The target is the energy transducer TonB from Ferrimonas balearica.

Target sequence: MKRTVGGALLGLVIGLSGCQSSEPVYSGEIRPVGYMESAQLWQAKRSERLSAKAKRARQDLMASGGVMFFRYDIDSNGRLQNLQIIRSVPEGLISAEQFQAAQLVAERYQPTSGNEARVPVHVRGRQVHVAGGGVWLPPDEWSDEAVIAHWRSEFQ

Starting minibinder: MEEESEIKIKIKKNEFGIDITVELSDDGGIFVVDRIFDDDESDDVIILRLLQAIEKALRVLLRRGR

Structure prediction before any mutation:
């Protein structure tokens, strides 16, 4: 079992020169952050036009409003990974399928000037959807209980 | 350094229509309203929705100082 580079790899190297990488890259230790700290490290790129499915999922959120708690990564190539809903208030506000379809977070990011090292992040996201439209992104230091209480007093 | 609230209005025309974003940023976090219109949407509807988005953001801003 020995690496022989000359004959077999020439054709493969030529074939790979035009390929694009789709694998996640996590350079160094992933940093756990809130939404606001994430924005200091990674700037969202403009999203594509919303699909019909995404528009429908967003309409359901806009009809009743509520608080969404979710998590995701931004890898070192600035790509969204592992988007998962944790919970909602009220429960069942949106199904897991609708959440994935809603495009609530950007799929692509550019590092900010403060993140030239492309540090990957694990983001704990909190979005407060206001009935009739609008989304509040609370400060990272607010507790979940404070976010829910604020939604109930100011946006419900 | 002074802390200030800012409402930014971004209106972008693209090949599909018009995207409007109204964003309030300050110590209370970020409040954003997005509206997306296709090419065939009337001017009156677009203007109304923009004004409604500004009103929502302004109401949030005014309450944050209380």

Every structure and binding change described here is a computer prediction, not a lab measurement.

## Variant 1: Gly29, Asp38 and Lys56

The binder takes three substitutions: Gly29 to Asp, Asp38 to Phe and Lys56 to Ser. Gly29, in a loop, grazes the target's Met36, Trp136, Leu137 and Pro139. Asp38, on the third strand, brushes target Lys55, while Lys56, on the helix, hydrogen-bonds to the backbone of target Gly133.

The prediction is that the trio weakens binding greatly. No reliable bound arrangement emerges, and no single substitution can be blamed. The starting design remains the parent.

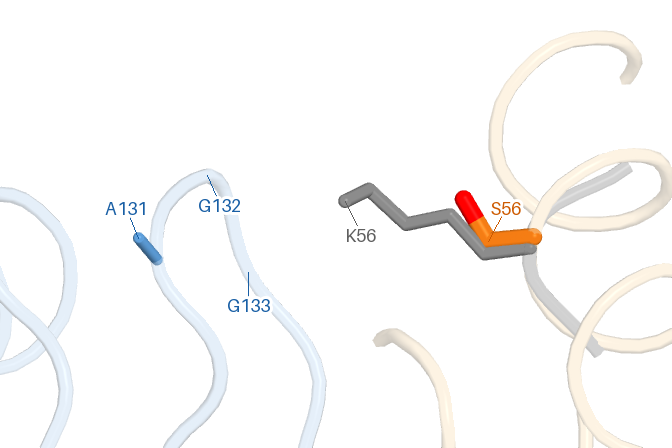
Lys56 to Ser, laid onto the parent's pose near target Ala131, Gly132 and Gly133, with the old side chain gray, the new one orange and target residues blue. Each close-up shows one of several predicted models, with close polar atoms joined by dashes; the discussion ignores those that don't recur across predictions.

## Variant 2: Phe31

Phe31 to Val changes a third-strand residue that covers target Gly134, Val135 and Trp136. Binding drops sharply, per the model.

Valine keeps only Trp136. Binder Arg64 also settles against that tryptophan, but Val32 and Ile36 lose their packing with target Val135 and Leu50. Glycine leaves the target's backbone exposed, and a broad ring probably covers it better than valine can.

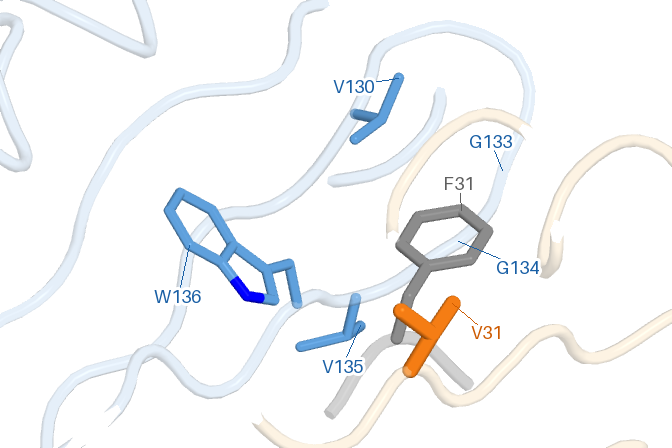
Phe31 to Val, with target Val130 and Gly133 through Trp136.

## Variant 3: Val33

Val33, on the same strand, rests against target Gly134. Under Val33 to Ile, predicted affinity goes down.

Isoleucine only skims Gly134, and the binder shifts. It picks up contacts with target Arg46 and Val130 but gives up packing against Arg49, Leu50 and Val135. Even one extra carbon may crowd this spot.

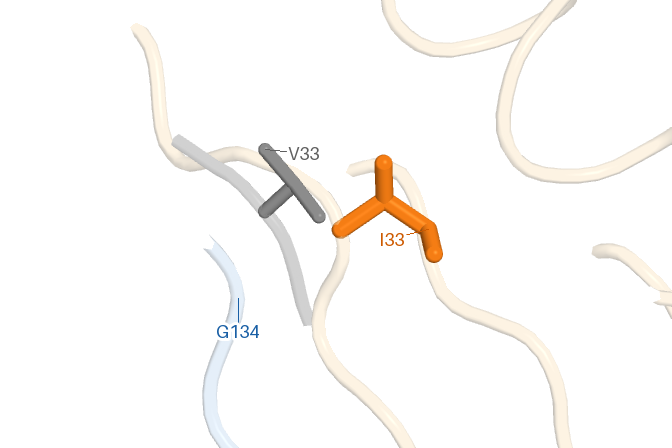
Val33 to Ile beside target Gly134.

## Variant 4: Asp27, Arg63 and Arg64

This variant combines Asp27 to Gln, Arg63 to Tyr and Arg64 to Lys. Loop residue Asp27 grazes target Pro139. On the helix, Arg63 forms a salt bridge with target Glu154, and Arg64 brushes target Trp136.

Together they are expected to weaken binding severely, and the model cannot place the binder with confidence. Tyrosine cannot form the salt bridge, but that alone need not explain the result.

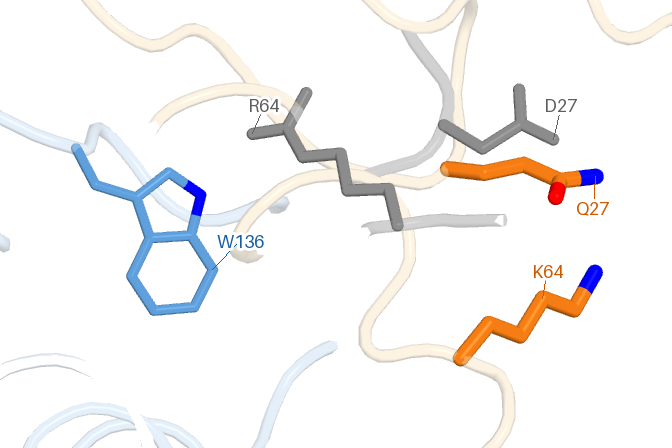
Asp27 to Gln and Arg64 to Lys, with target Trp136.

## Variant 5: Gly29

Gly29 to Glu alone alters the loop position close to target Met36 and Trp136. Binding falls steeply, per the model, with no dependable pose.

Light contact evidently need not mean free space. Glycine may be needed because a side chain would not fit, or because the loop requires its unusual backbone angles. This could also account for variant 1.

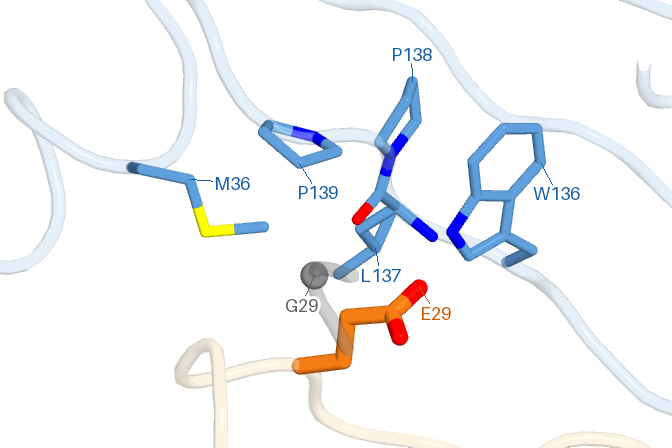
Gly29 to Glu, laid onto the parent's pose beside target Met36 and Trp136 through Pro139.

## Variant 6: Asp38, Lys56 and Arg64

Here the substitutions are Asp38 to Glu, Lys56 to Asp and Arg64 to Leu. The original residues meet target Lys55, Gly133 and Trp136, respectively, with only Lys56 making firm contact. Under this combination, computed affinity goes far down.

The binder moves, leaving Glu38 and Asp56 without steady partners. Leu64 finds target Val130 and Phe155, but binder Val32 loses its packing with target Val135. Aspartate is short and cannot donate lysine's hydrogen bond, which may contribute.

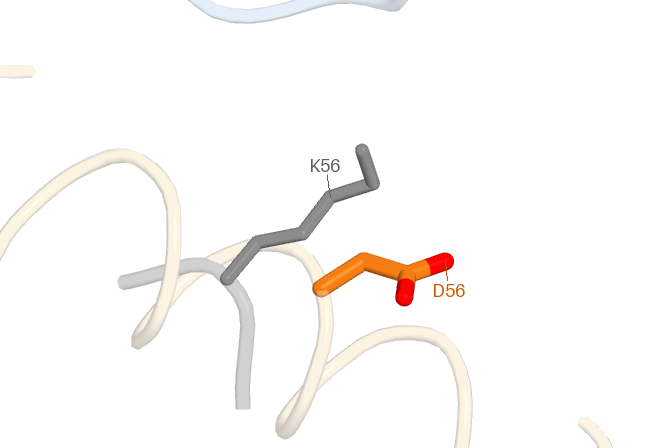
Lys56 to Asp, with the old binder laid onto the new pose and no target residue near enough to draw.

## Variant 7: Lys56

Lys56 to Gln replaces the helix residue that lies against target Gly133 and bonds to its backbone. The prediction is that binding stays about the same, so the parent is kept.

Glutamine hydrogen-bonds to the backbone of target Ala131 instead, and binder Phe31 reaches target Val130. A positive charge appears unnecessary here.

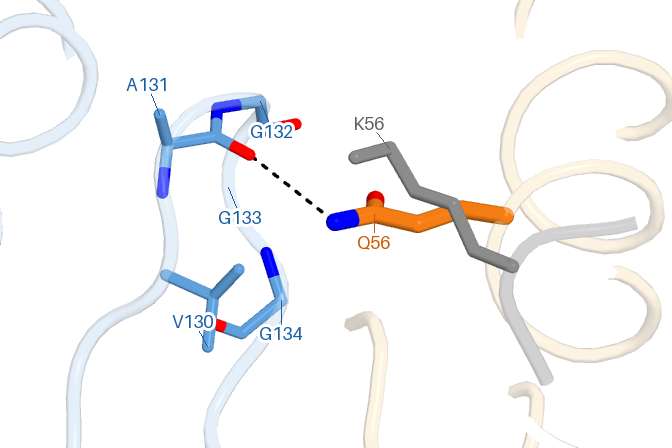
Lys56 to Gln alongside target Val130 through Gly134.

## Variant 8: Gly29, Ile30 and Arg64

Gly29 to Leu comes with Ile30 to Met and Arg64 to Trp. Gly29 and Arg64 both lightly touch target Trp136. Ile30, on the third strand, nestles against target Met36 and Leu137 and pairs its backbone with Leu137.

Binding plunges, per the model, and no convincing complex forms. Gly29 is a likely suspect, since every replacement tried there ends this way, though the other substitutions may contribute.

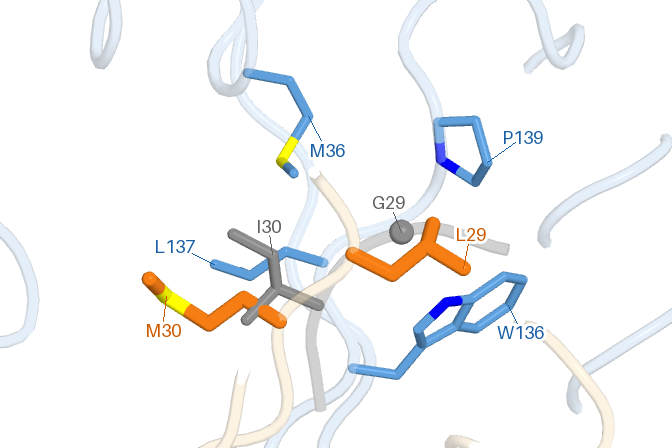
Ile30 to Met and Gly29 to Leu, with target Met36, Trp136, Leu137 and Pro139.

## Variant 9: Val32

Val32 meets target Val135 through both side-chain packing and backbone hydrogen bonding. Under Val32 to Arg, predicted affinity goes up, and this variant becomes the parent.

Arginine preserves the backbone pairing, loses the packing and adds no steady contact, so the contacts do not explain the gain. Strand pairing relies on main-chain atoms, which may be why it survives such a different side chain.

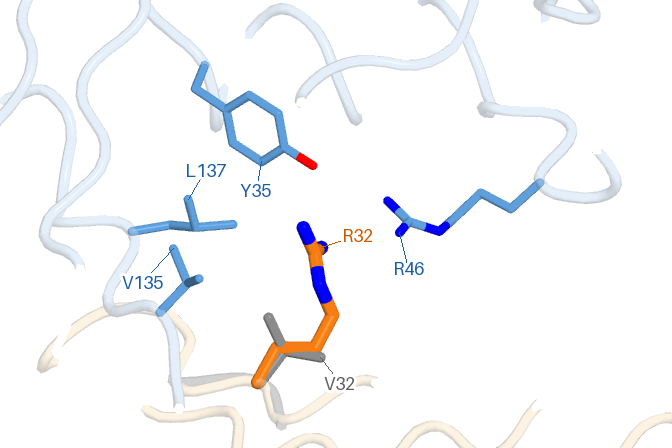
Val32 to Arg, with target Tyr35, Arg46, Val135 and Leu137.

## Variant 10: Ile30

Ile30 to Gln puts a polar group where isoleucine meets target Met36 and Leu137. This is expected to leave binding essentially unchanged, and it is not carried forward.

Glutamine loses Met36 but keeps both packing and backbone pairing with Leu137. Binder Phe16 gains contacts with target Arg46, Ser47 and Glu48. Here too, the backbone may matter more than the side chain.

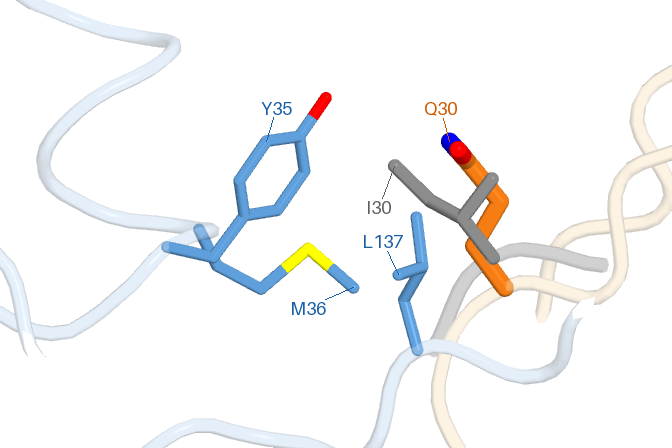
Ile30 to Gln, with target Tyr35, Met36 and Leu137.

## Variant 11: Glu3 and Gly28

Glu3 to Pro and Gly28 to Tyr both fall in loops. Glu3 has no steady target partner, while Gly28 makes a backbone hydrogen bond to target Trp136. Binding rises, per the model, and both substitutions join the parent.

Tyr28 keeps that bond and lays its ring against target Trp142 and His150. Binder Phe16 again reaches target Arg46 through Glu48, while Pro3 makes no lasting contact. The added aromatic packing is a plausible cause, although the two substitutions are not tested separately.

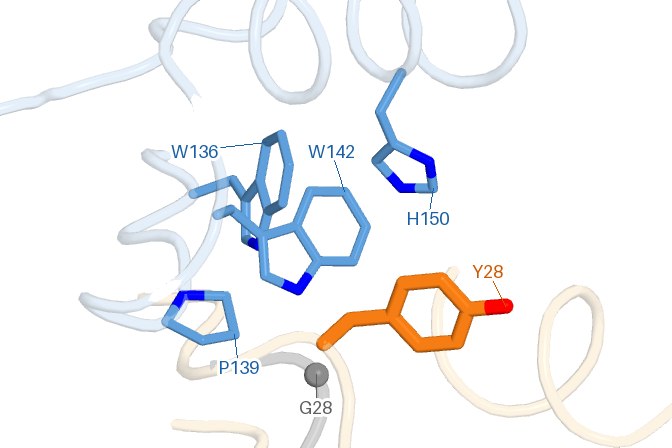
Gly28 to Tyr, with target Trp136, Pro139, Trp142 and His150.

## Variant 12: Glu4, Asn14 and Lys56

Next come Glu4 to Lys, Asn14 to Tyr and Lys56 to Met. Glu4, in a loop, has no steady partner, and Asn14, on the first strand, grazes target Arg46. In this parent, Lys56 touches target Gly133 and hydrogen-bonds to the backbone of Ala131. Under these substitutions, computed affinity goes up, making this the new parent.

Tyr14 lies against Arg46, Met56 keeps the Gly133 contact without a hydrogen bond, and Lys4 stays unengaged. Binder Arg63 regains its salt bridge to target Glu154, while some contacts with target Arg46 through Glu48 disappear. Aromatic rings pair well with arginine, so Tyr14 may help, but its share is unknown.

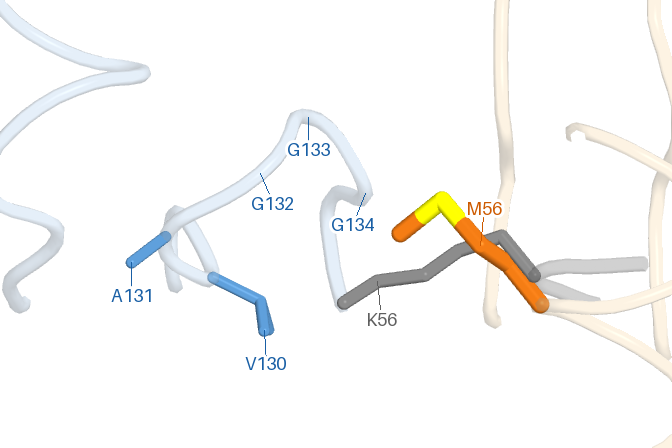
Lys56 to Met alongside target Val130 through Gly134.

## Variant 13: Phe31, Asp38 and Arg64

This variant carries Phe31 to Trp, Asp38 to His and Arg64 to Tyr. Phe31 now covers target Gly134 through Trp136 plus Phe155, and Asp38 forms salt bridges with target Arg49 and Lys55. Arg64 skims target Trp136, His150 and Phe155.

The prediction is that binding weakens greatly. Trp31 loses Val135, and His38 touches target Arg49, Leu50 and Lys55 without salt bridges. A hydrogen bond from Tyr64 to His150 and a bridge from binder Glu41 to Lys55 do not compensate. Losing the acid or enlarging the ring could each be costly.

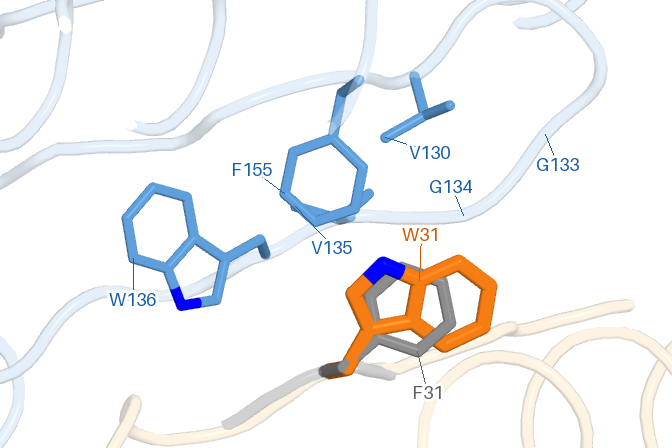
Phe31 to Trp, with target Val130, Gly133 through Trp136, and Phe155.

## Variant 14: Ile36 and Arg63

Ile36 to Leu and Arg63 to Lys change a third-strand residue touching target Leu50 and the helix residue paired with target Glu154. Binding holds roughly steady, per the model, and the parent stays.

Leu36 keeps Leu50 and adds target Arg49, while Lys63 maintains the salt bridge. Both substitutions preserve the original chemistry, which probably explains the tolerance.

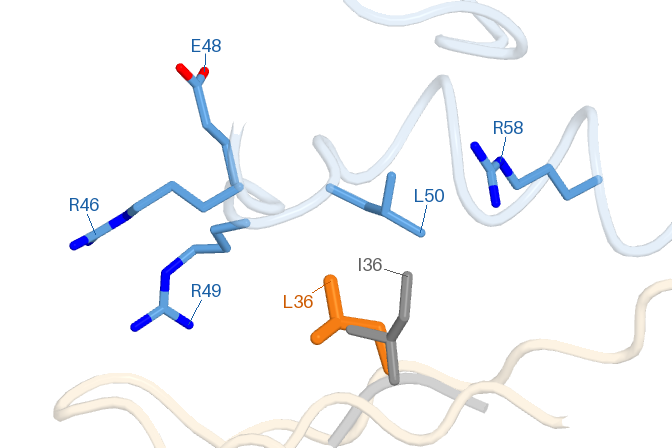
Ile36 to Leu, with target Arg46, Glu48, Arg49, Leu50 and Arg58.

## Variant 15: Tyr14, Tyr28 and Ile30

The substitutions are Tyr14 to Lys, Tyr28 to Arg and Ile30 to Leu. On the target, Tyr14 contacts Arg46, Tyr28 meets Trp136, Trp142 and His150, and Ile30 meets Met36 and Leu137. Under this set, predicted affinity goes down.

Leu30 and Arg28 retain their predecessors' contacts, and Arg28 adds a salt bridge to target Glu154. Lys14, however, leaves Arg46 and only grazes target Ser47 and Glu48. Like charges may be repelling, though losing the ring at 28 could also matter.

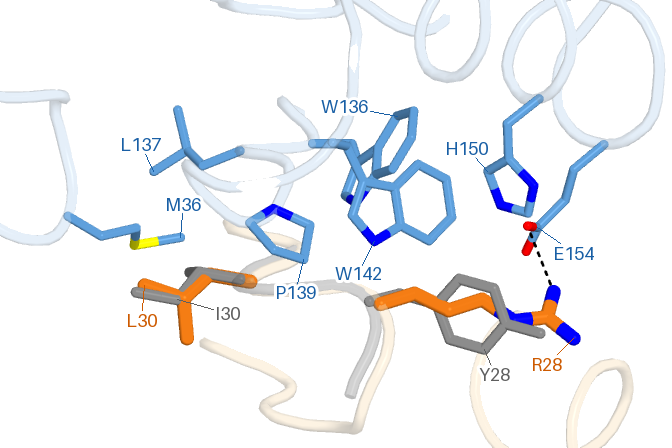
Tyr28 to Arg and Ile30 to Leu, with target Met36, Trp136, Leu137, Pro139, Trp142, His150 and Glu154.

## Variant 16: Ile36, Arg63 and Arg64

Ile36 to Leu returns with Arg63 to Leu and Arg64 to Glu. Ile36 touches target Leu50, Arg63 pairs with target Glu154, and Arg64 makes only glancing contacts. Binding is expected to stay about level, and the parent is retained.

Leu36 trades Leu50 for target Arg49, Leu63 just brushes Glu154, and Glu64 has no steady partner. The salt bridge seems dispensable, perhaps offset by new contacts from binder Val60 to target Phe155 and binder Arg66 to target His150.

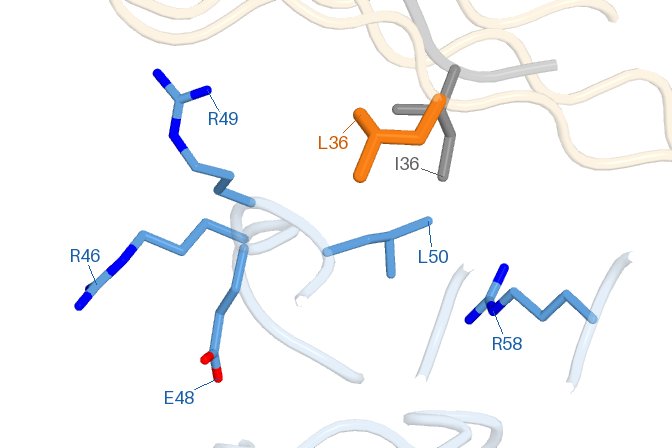
Ile36 to Leu in this combination, with target Arg46, Glu48, Arg49, Leu50 and Arg58.

## Variant 17: Met56

Met56 to Phe places a ring where methionine touches target Gly133. Binding changes little, per the model, so Met56 stays.

Phenylalanine instead contacts target Val130, Gly132 and Gly134, and binder Arg35 hydrogen-bonds to the Gly132 backbone. This glycine-rich stretch seems to accept several kinds of sizeable side chain.

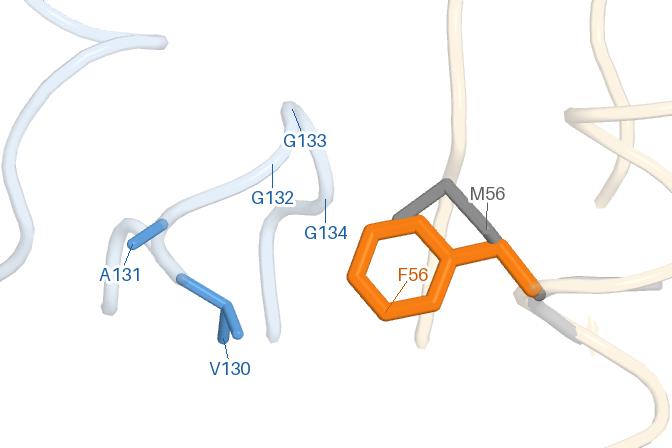
Met56 to Phe alongside target Val130 through Gly134.

## What the predictions favor

The best design is variant 12: MEPKSEIKIKIKKYEFGIDITVELSDDYGIFRVDRIFDDDESDDVIILRLLQAIEMALRVLLRRGR

It carries Glu3 to Pro, Glu4 to Lys, Asn14 to Tyr, Gly28 to Tyr, Val32 to Arg and Lys56 to Met. Its interface is confidently modelled, and its predicted binding is far better than the starting design's.

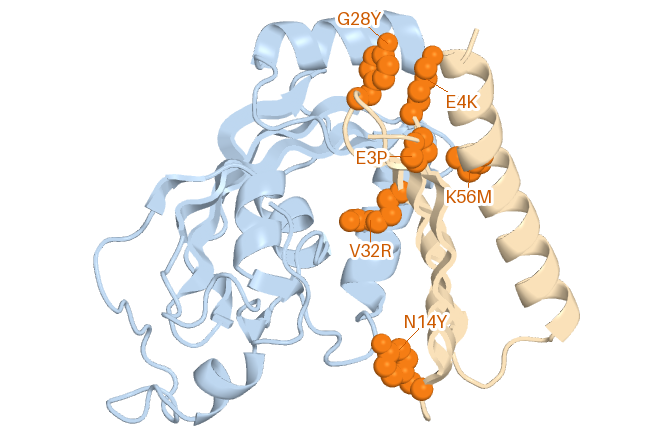
The final complex, with the target pale blue, the binder pale orange and side chains that differ from the start as orange spheres.

The predictions favor a binder strand whose backbone pairs with target Leu137 and Val135 through positions 30 and 32. Position 30 tolerates isoleucine or glutamine, and arginine is preferred over valine at 32. Between them, Phe31 covers target Gly134 through Trp136 and Phe155, with Gly29 and Val33 best left small.

Around this core, the favored design has Tyr28 against target Trp142 and His150, and Tyr14 and Asp19 at target Arg46. Phe16 meets target Arg49, an aliphatic residue at 36 lies near target Leu50, and Asp38 bridges target Arg49 and Lys55. Position 56 accepts several medium or large side chains, and the salt bridge from 63 to target Glu154 appears optional.

The clearest things to avoid are replacing Gly29, shrinking Phe31 and enlarging Val33. Combined substitutions also suggest caution with tryptophan at 31, a positive charge at 14, a short side chain at 56 and removing the acid at 38.